# Antibody design against an XRE-family transcriptional regulator

The target is a transcriptional regulator with an XRE-family helix-turn-helix domain, from Acidobacteriaceae.

Target sequence: MATDICVWVGGRIRKLRLKRGWTQQILADHAELAREHISAIETGRAEPGLRALERIADALEISLKELIGR

Starting Fv, numbered sequentially along each chain: VH: QVQLVQSGAEVKKPGASVKVSCKASGYPSTNVTDNWVRQATGQGLEWMGGMDVKNGKPGYAQKFQGRVTMTTNTAISTAYMELSSLRSEDTAVYYCVRSDVDFDADDNFVDFEPWGQGTLVTVSS VL: QSVLTQPPSASGTPGQRVTISCSGSSSIIVGLDVSWYQQLPGTAPKLLIYSGLLRESGVPDRFSGSKSGTSASLAIGGLQSEDEADYYCAAGADPGTPGVVFGGGTRLTVL

In silico complex, binder last:
Amino acid sequence: MATDICVWVGGRIRKLRLKRGWTQQILADHAELAREHISAIETGRAEPGLRALERIADALEISLKELIGR
Amino acid sequence: QVQLVQSGAEVKKPGASVKVSCKASGYPSTNVTDNWVRQATGQGLEWMGGMDVKNGKPGYAQKFQGRVTMTTNTAISTAYMELSSLRSEDTAVYYCVRSDVDFDADDNFVDFEPWGQGTLVTVSS
Amino acid sequence: QSVLTQPPSASGTPGQRVTISCSGSSSIIVGLDVSWYQQLPGTAPKLLIYSGLLRESGVPDRFSGSKSGTSASLAIGGLQSEDEADYYCAAGADPGTPGVVFGGGTRLTVL
């Protein structure tokens, strides 16, 4: 079956974070979220809300469209 | 966007050494590995070794241990791979590639991108 | 020694769906994140799929990855003539050990 949307978005967040050379803590700091929340989002264990996604997109300096990749 | 540009083709005799360069352009991250992969004509891809760019420590595939040296010159964003005691079976295209490092995970994350254009090394008598 | 096993060849006709498998021969490699690469004739390989599942930016959505237990698969839907290429899987050799293993490659022919 196709990819779970949370797994998909989480994997994209991880890739974008790594391309900036950032740890999860650095991304969490920029997005004003807890590191544990970033970790859960990246592995698809947590479903991020729209505001969390917006914060992450802003931290990574990309649009929500680019973050979601669909 | 990072591009990897490699030095030109080389022709060597058995027993010689070759040193291939790989220059990165763009805004490089320091949390990457620079890796070398070779491919003999009509054959598959073979990882030779890699180097964490930040700490400068190489790791080599066992097959090449003792014959390969990987170094970097960070001032000019250039990685080098030197292979010594060349044999005819070392005739191959040699690629440099990058992979990201994830310090938060305990897995070996592999996302080889980008690839250099390749450098043909021919070993013949 | 760690080995990733791929079928040496695969084929399909335009519009069909083709699946290429990648399986480990030891516990060292299997279960780790797998990446997939396309190599068109005369060119360097290109990253298609990373983490077994996720498409690299710019890769058409007809390419997809999956993984289950000790194996991974690359699926190509809506097969096109330009998909004729060699395909490789790769994985890290072992957690905490630098090293990468490639599969032997699969030559895909579009009939």

All structures and binding effects here are computed, and only experiments could confirm them.

## The acidic residues of CDR-H3

The first design puts serine in place of both VH Asp102 and VH Asp111. The former makes salt bridges with target Arg14 and Arg17 and touches target Leu18; the latter pairs with target Lys15. The change is predicted to be severely damaging. No reliable complex emerges, plausibly because two short, neutral side chains cannot replace three salt bridges.

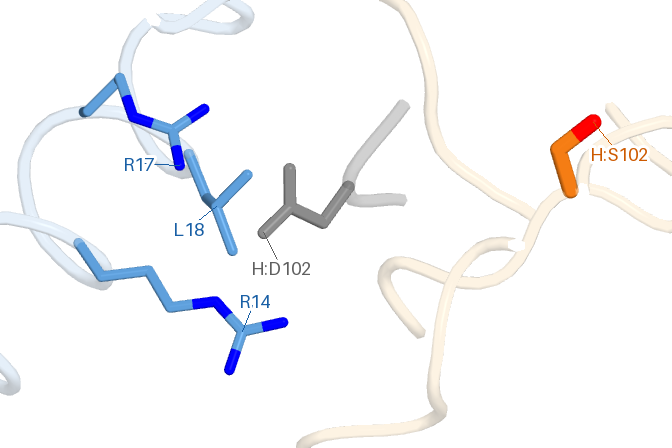
Serine in place of VH Asp102, overlaid on the earlier pose near target Arg14, Arg17 and Leu18, with the old side chain gray, the new orange and target residues blue. Throughout, dashed lines are the polar contacts of just the one model drawn; a bond that most other predictions lack is treated as absent in the text.

The next design again has serine in place of VH Asp102, now with arginine in place of VH Asp107, another partner of target Arg14. Severe damage is predicted, and the binding mode is uncertain. That target arginine would lose both acidic partners and probably face repulsion.

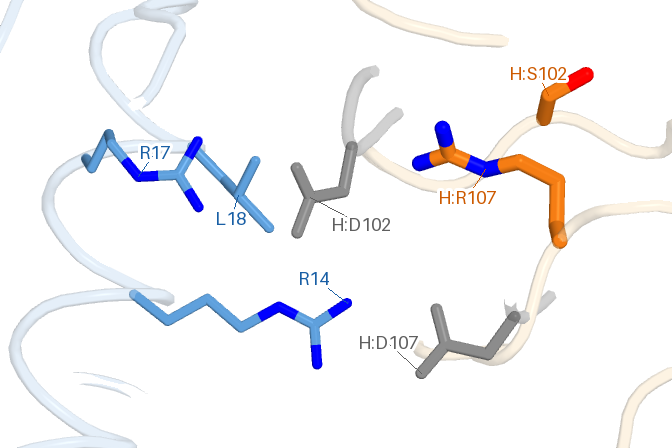
VH Ser102 and VH Arg107, overlaid on the earlier pose near target Arg14, Arg17 and Leu18.

Glutamine in place of VH Asp104 comes with arginine in place of VH Glu113. The aspartate pairs with target Arg17, touches target Thr23 and Gln24, and hydrogen-bonds to the latter's backbone; the glutamate pairs with target Lys19. The mutations are predicted to be highly damaging, leaving no dependable structure. Neutralizing one acid and reversing another likely spoils the match to this basic surface.

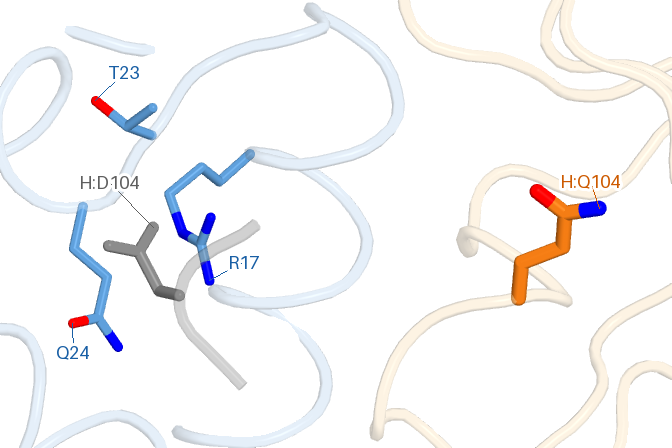
Glutamine in place of VH Asp104, overlaid on the earlier pose near target Arg17, Thr23 and Gln24.

## In and around CDR-L2

Still from the starting sequence, glycine goes in place of VL Tyr50, a framework residue lying against target Lys15, and valine in place of VL Leu54, which covers target Trp8 and Gly11. The pair is predicted to be damaging. The contacts are uncertain, but the smaller residues may leave gaps.

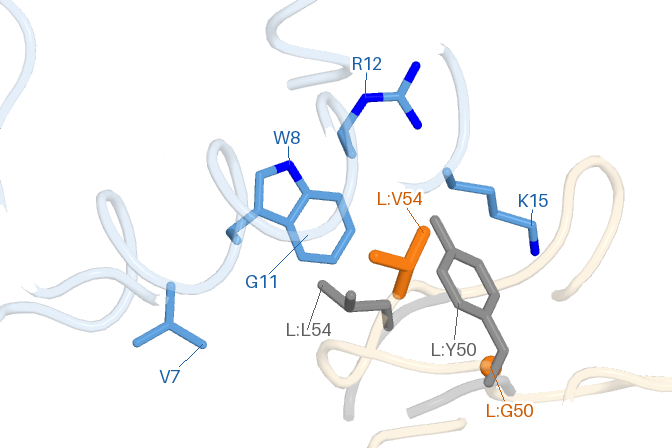
VL Gly50 and VL Val54 with target Val7, Trp8, Gly11, Arg12 and Lys15.

A single mutation puts phenylalanine in place of VL Leu53, which only grazes target Thr3, Val7 and Trp8. It is predicted to be advantageous, and this design becomes the running best. The ring settles against all three residues, suggesting that a larger hydrophobic side chain fills space the leucine leaves open.

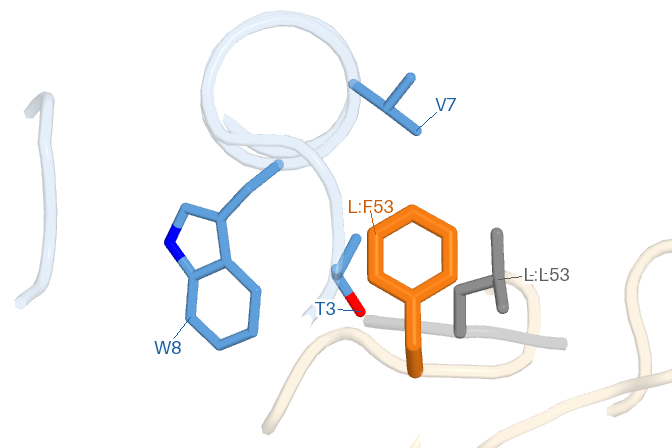
Phenylalanine in place of VL Leu53 with target Thr3, Val7 and Trp8.

## Both chains along the target's first helix

With VL Phe53 carried forward, phenylalanine goes in place of VH Asp100, which here touches target Leu18, and alanine in place of VL Arg55, which brushes target Trp8 and Arg12. This design is predicted to be damaging. It yields no trustworthy complex, and the modest original contacts do not reveal which mutation is responsible.

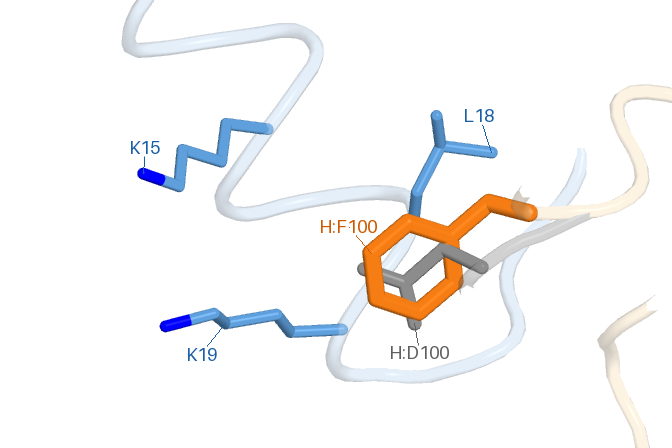
Phenylalanine in place of VH Asp100 with target Lys15, Leu18 and Lys19.

Next come glutamate in place of VH Asp102, the partner of target Arg14 and Arg17, and tryptophan in place of VL Tyr50, beside target Lys15. They are predicted to be severely damaging, with no clear binding mode. Charge is preserved, so the acid's extra length or the ring's extra bulk may be at fault.

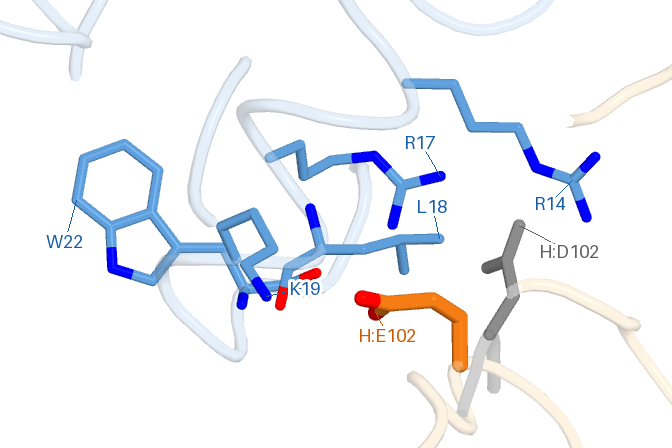
Glutamate in place of VH Asp102, overlaid on the earlier pose near target Arg14, Arg17, Leu18, Lys19 and Trp22.

At the same contacts, another design combines glutamine in place of VH Asp102 with tryptophan in place of VL Tyr50. Again the prediction is severe damage and an unresolved complex. Glutamine cannot form salt bridges, but the tryptophan shared by both designs could also contribute.

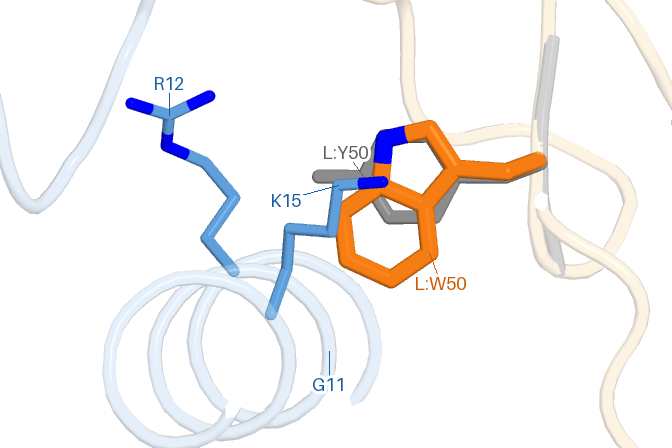
Tryptophan in place of VL Tyr50, overlaid on the earlier pose near target Gly11, Arg12 and Lys15.

Tyrosine in place of VH Asp100 is paired with leucine in place of VH Phe109. Both original residues touch target Leu18, and the phenylalanine also meets target Arg14. The pair is predicted to be advantageous and joins the running best. VH Tyr100 spans target Lys15, Leu18 and Lys19, while VH Leu109 keeps its predecessor's partners. VL Arg55 gains a backbone hydrogen bond to target Arg12, and VL Glu56 a salt bridge to target Lys19. Aromatic packing along the lysines' hydrocarbon stems may help, although neither mutation is tested alone.

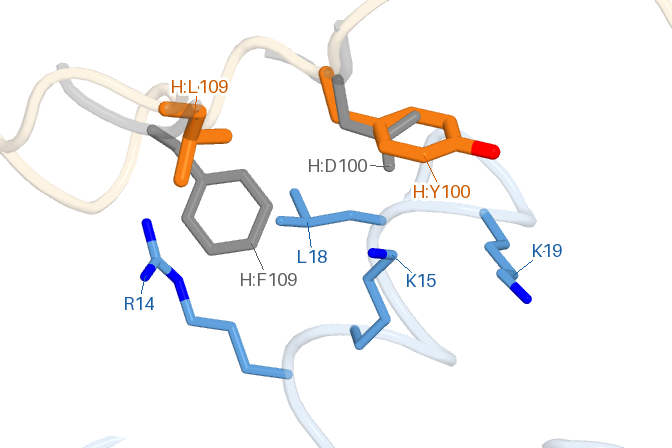
VH Tyr100 and VH Leu109 with target Arg14, Lys15, Leu18 and Lys19.

The following design has proline in place of VH Phe103, which lacks a consistent target contact, and isoleucine in place of VL Leu54, over target Trp8 and Gly11. Predicted to be advantageous, it becomes the running best. The proline meets target Thr23, and the isoleucine adds target Arg12. VL Arg55 hydrogen-bonds to the backbone of target Gly69 and VL Ser66 reaches target Met1, while VH Asn31 loses its hydrogen bond to target Gly21. A stiffer loop, a better-fitting branched side chain or both could explain the gain.

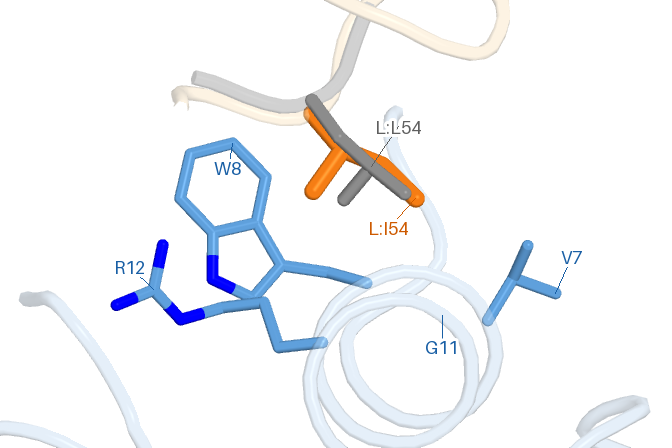
Isoleucine in place of VL Leu54 with target Val7, Trp8, Gly11 and Arg12.

Glutamine now goes in place of VH Val110, which has no stable target partner, and phenylalanine in place of VH Asp111, which pairs with target Lys15. The combination is predicted to be tolerated, with essentially no change, so the running best stands. The glutamine finds no steady contact, while the ring lies against target Lys15 and Lys19. Neighboring contacts shift: target Lys15 trades VH Tyr100 for VH Leu109, and target Lys19 loses VL Glu56. New packing may roughly offset the lost charge pairs.

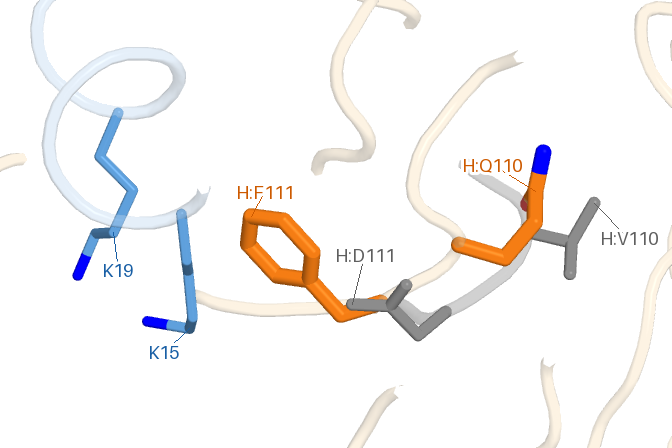
VH Gln110 and VH Phe111 with target Lys15 and Lys19.

## The tip of CDR-H3

Tryptophan is tried alone in place of VH Asp104, which engages target Arg17, Thr23 and Gln24. It is predicted to be severely damaging. The ring touches target Thr23, Gln24 and Arg35, but the salt bridge and backbone hydrogen bond disappear, and VH Pro103 and VL Ser66 lose their contacts. Bulk apparently cannot replace these polar interactions.

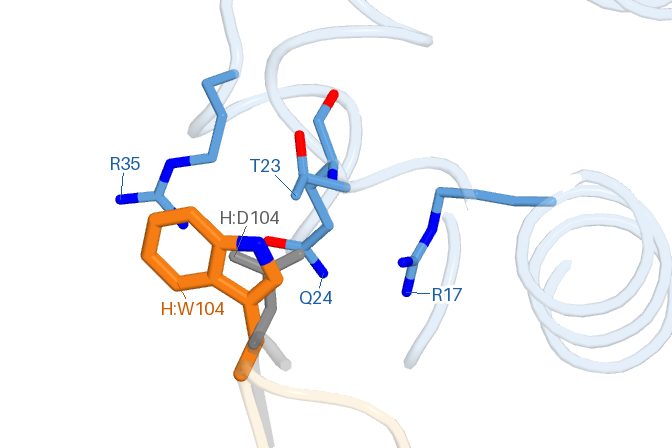
Tryptophan in place of VH Asp104 with target Arg17, Thr23, Gln24 and Arg35.

## Around the target's lysines

Serine in place of VH Tyr100, which spans target Lys15, Leu18 and Lys19, accompanies phenylalanine in place of VL Ile54, which covers target Trp8, Gly11 and Arg12. Together they are predicted to be damaging. The serine retains only target Leu18, and the phenylalanine misses target Arg12. VL Phe53 also loses target Val7, and VL Glu56 its bridge to target Lys15. Reduced contact on either chain could be responsible.

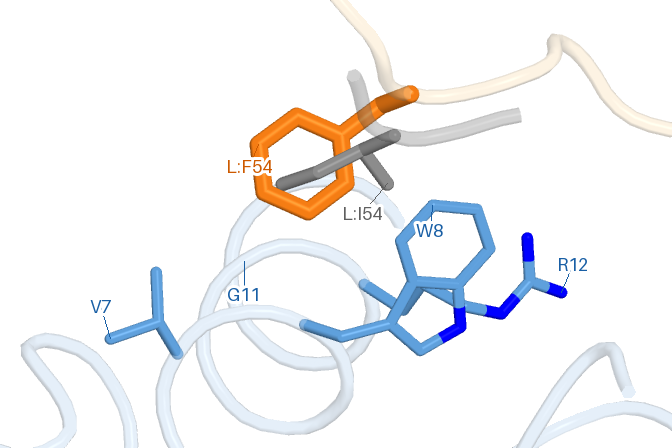
Phenylalanine in place of VL Ile54 with target Val7, Trp8, Gly11 and Arg12.

Lysine goes in place of both VH Glu113, the partner of target Lys19, and VL Tyr50, which rests against target Lys15. This is predicted to be highly damaging. No credible complex results, probably because positive charges now face the target's own lysines.

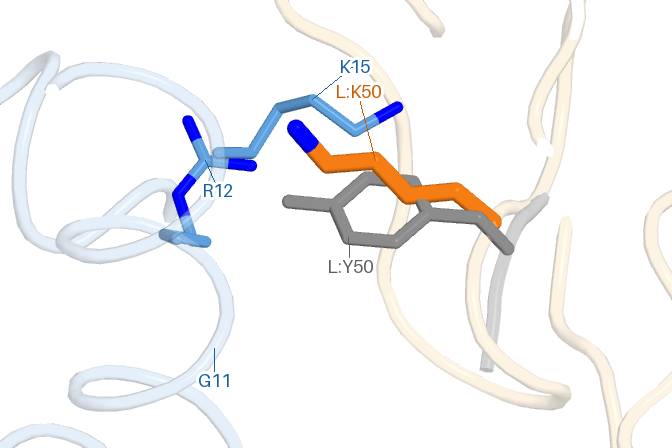
Lysine in place of VL Tyr50, overlaid on the earlier pose near target Gly11, Arg12 and Lys15.

## The loop after the target's first helix

Another design puts glutamate in place of VH Ser29, which skims target Gly21, and leucine in place of VH Asp104, the partner of target Arg17, Thr23 and Gln24. It is predicted to be severely damaging. Neither new residue holds a steady contact, and both VH Pro103 and VH Leu109 lose packing. Given the tryptophan result, removal of the aspartate is the likelier cause.

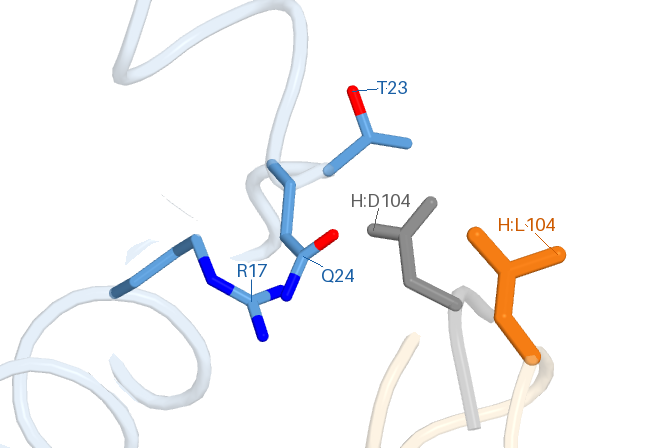
Leucine in place of VH Asp104 with target Arg17, Thr23 and Gln24.

## The whole interface

The overall best design carries VH Tyr100, VH Pro103, VH Leu109, VL Phe53 and VL Ile54, together predicted to be strongly advantageous over the start.

Final sequence: VH: QVQLVQSGAEVKKPGASVKVSCKASGYPSTNVTDNWVRQATGQGLEWMGGMDVKNGKPGYAQKFQGRVTMTTNTAISTAYMELSSLRSEDTAVYYCVRSYVDPDADDNLVDFEPWGQGTLVTVSS VL: QSVLTQPPSASGTPGQRVTISCSGSSSIIVGLDVSWYQQLPGTAPKLLIYSGFIRESGVPDRFSGSKSGTSASLAIGGLQSEDEADYYCAAGADPGTPGVVFGGGTRLTVL

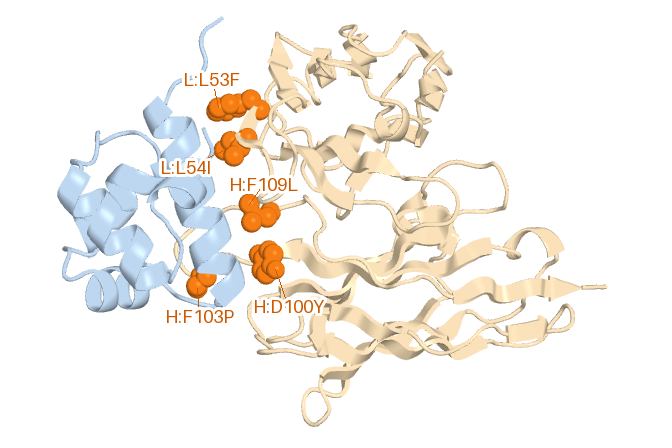
The final complex, with the target pale blue, the binder pale orange and the mutated side chains as orange spheres.

The predictions favor an acidic CDR-H3 facing the target's basic residues. VH Asp102 and VH Asp104, which meet target Arg14 and Arg17 between them, appear best kept as short acids. VH Asp107, VH Glu113 and VL Glu56 supply further salt bridges, whereas VH position 111 accepts either an acid or an aromatic ring.

For packing, they favor phenylalanine at VL position 53 against target Thr3, Val7 and Trp8. Paired mutations also support tyrosines at VH position 100 and VL position 50, proline at VH position 103, and medium-sized aliphatic residues at VH position 109 and VL position 54. They argue against placing positive charges opposite the target's arginines and lysines, shrinking those tyrosines, or trading VH Asp104 for hydrophobic bulk.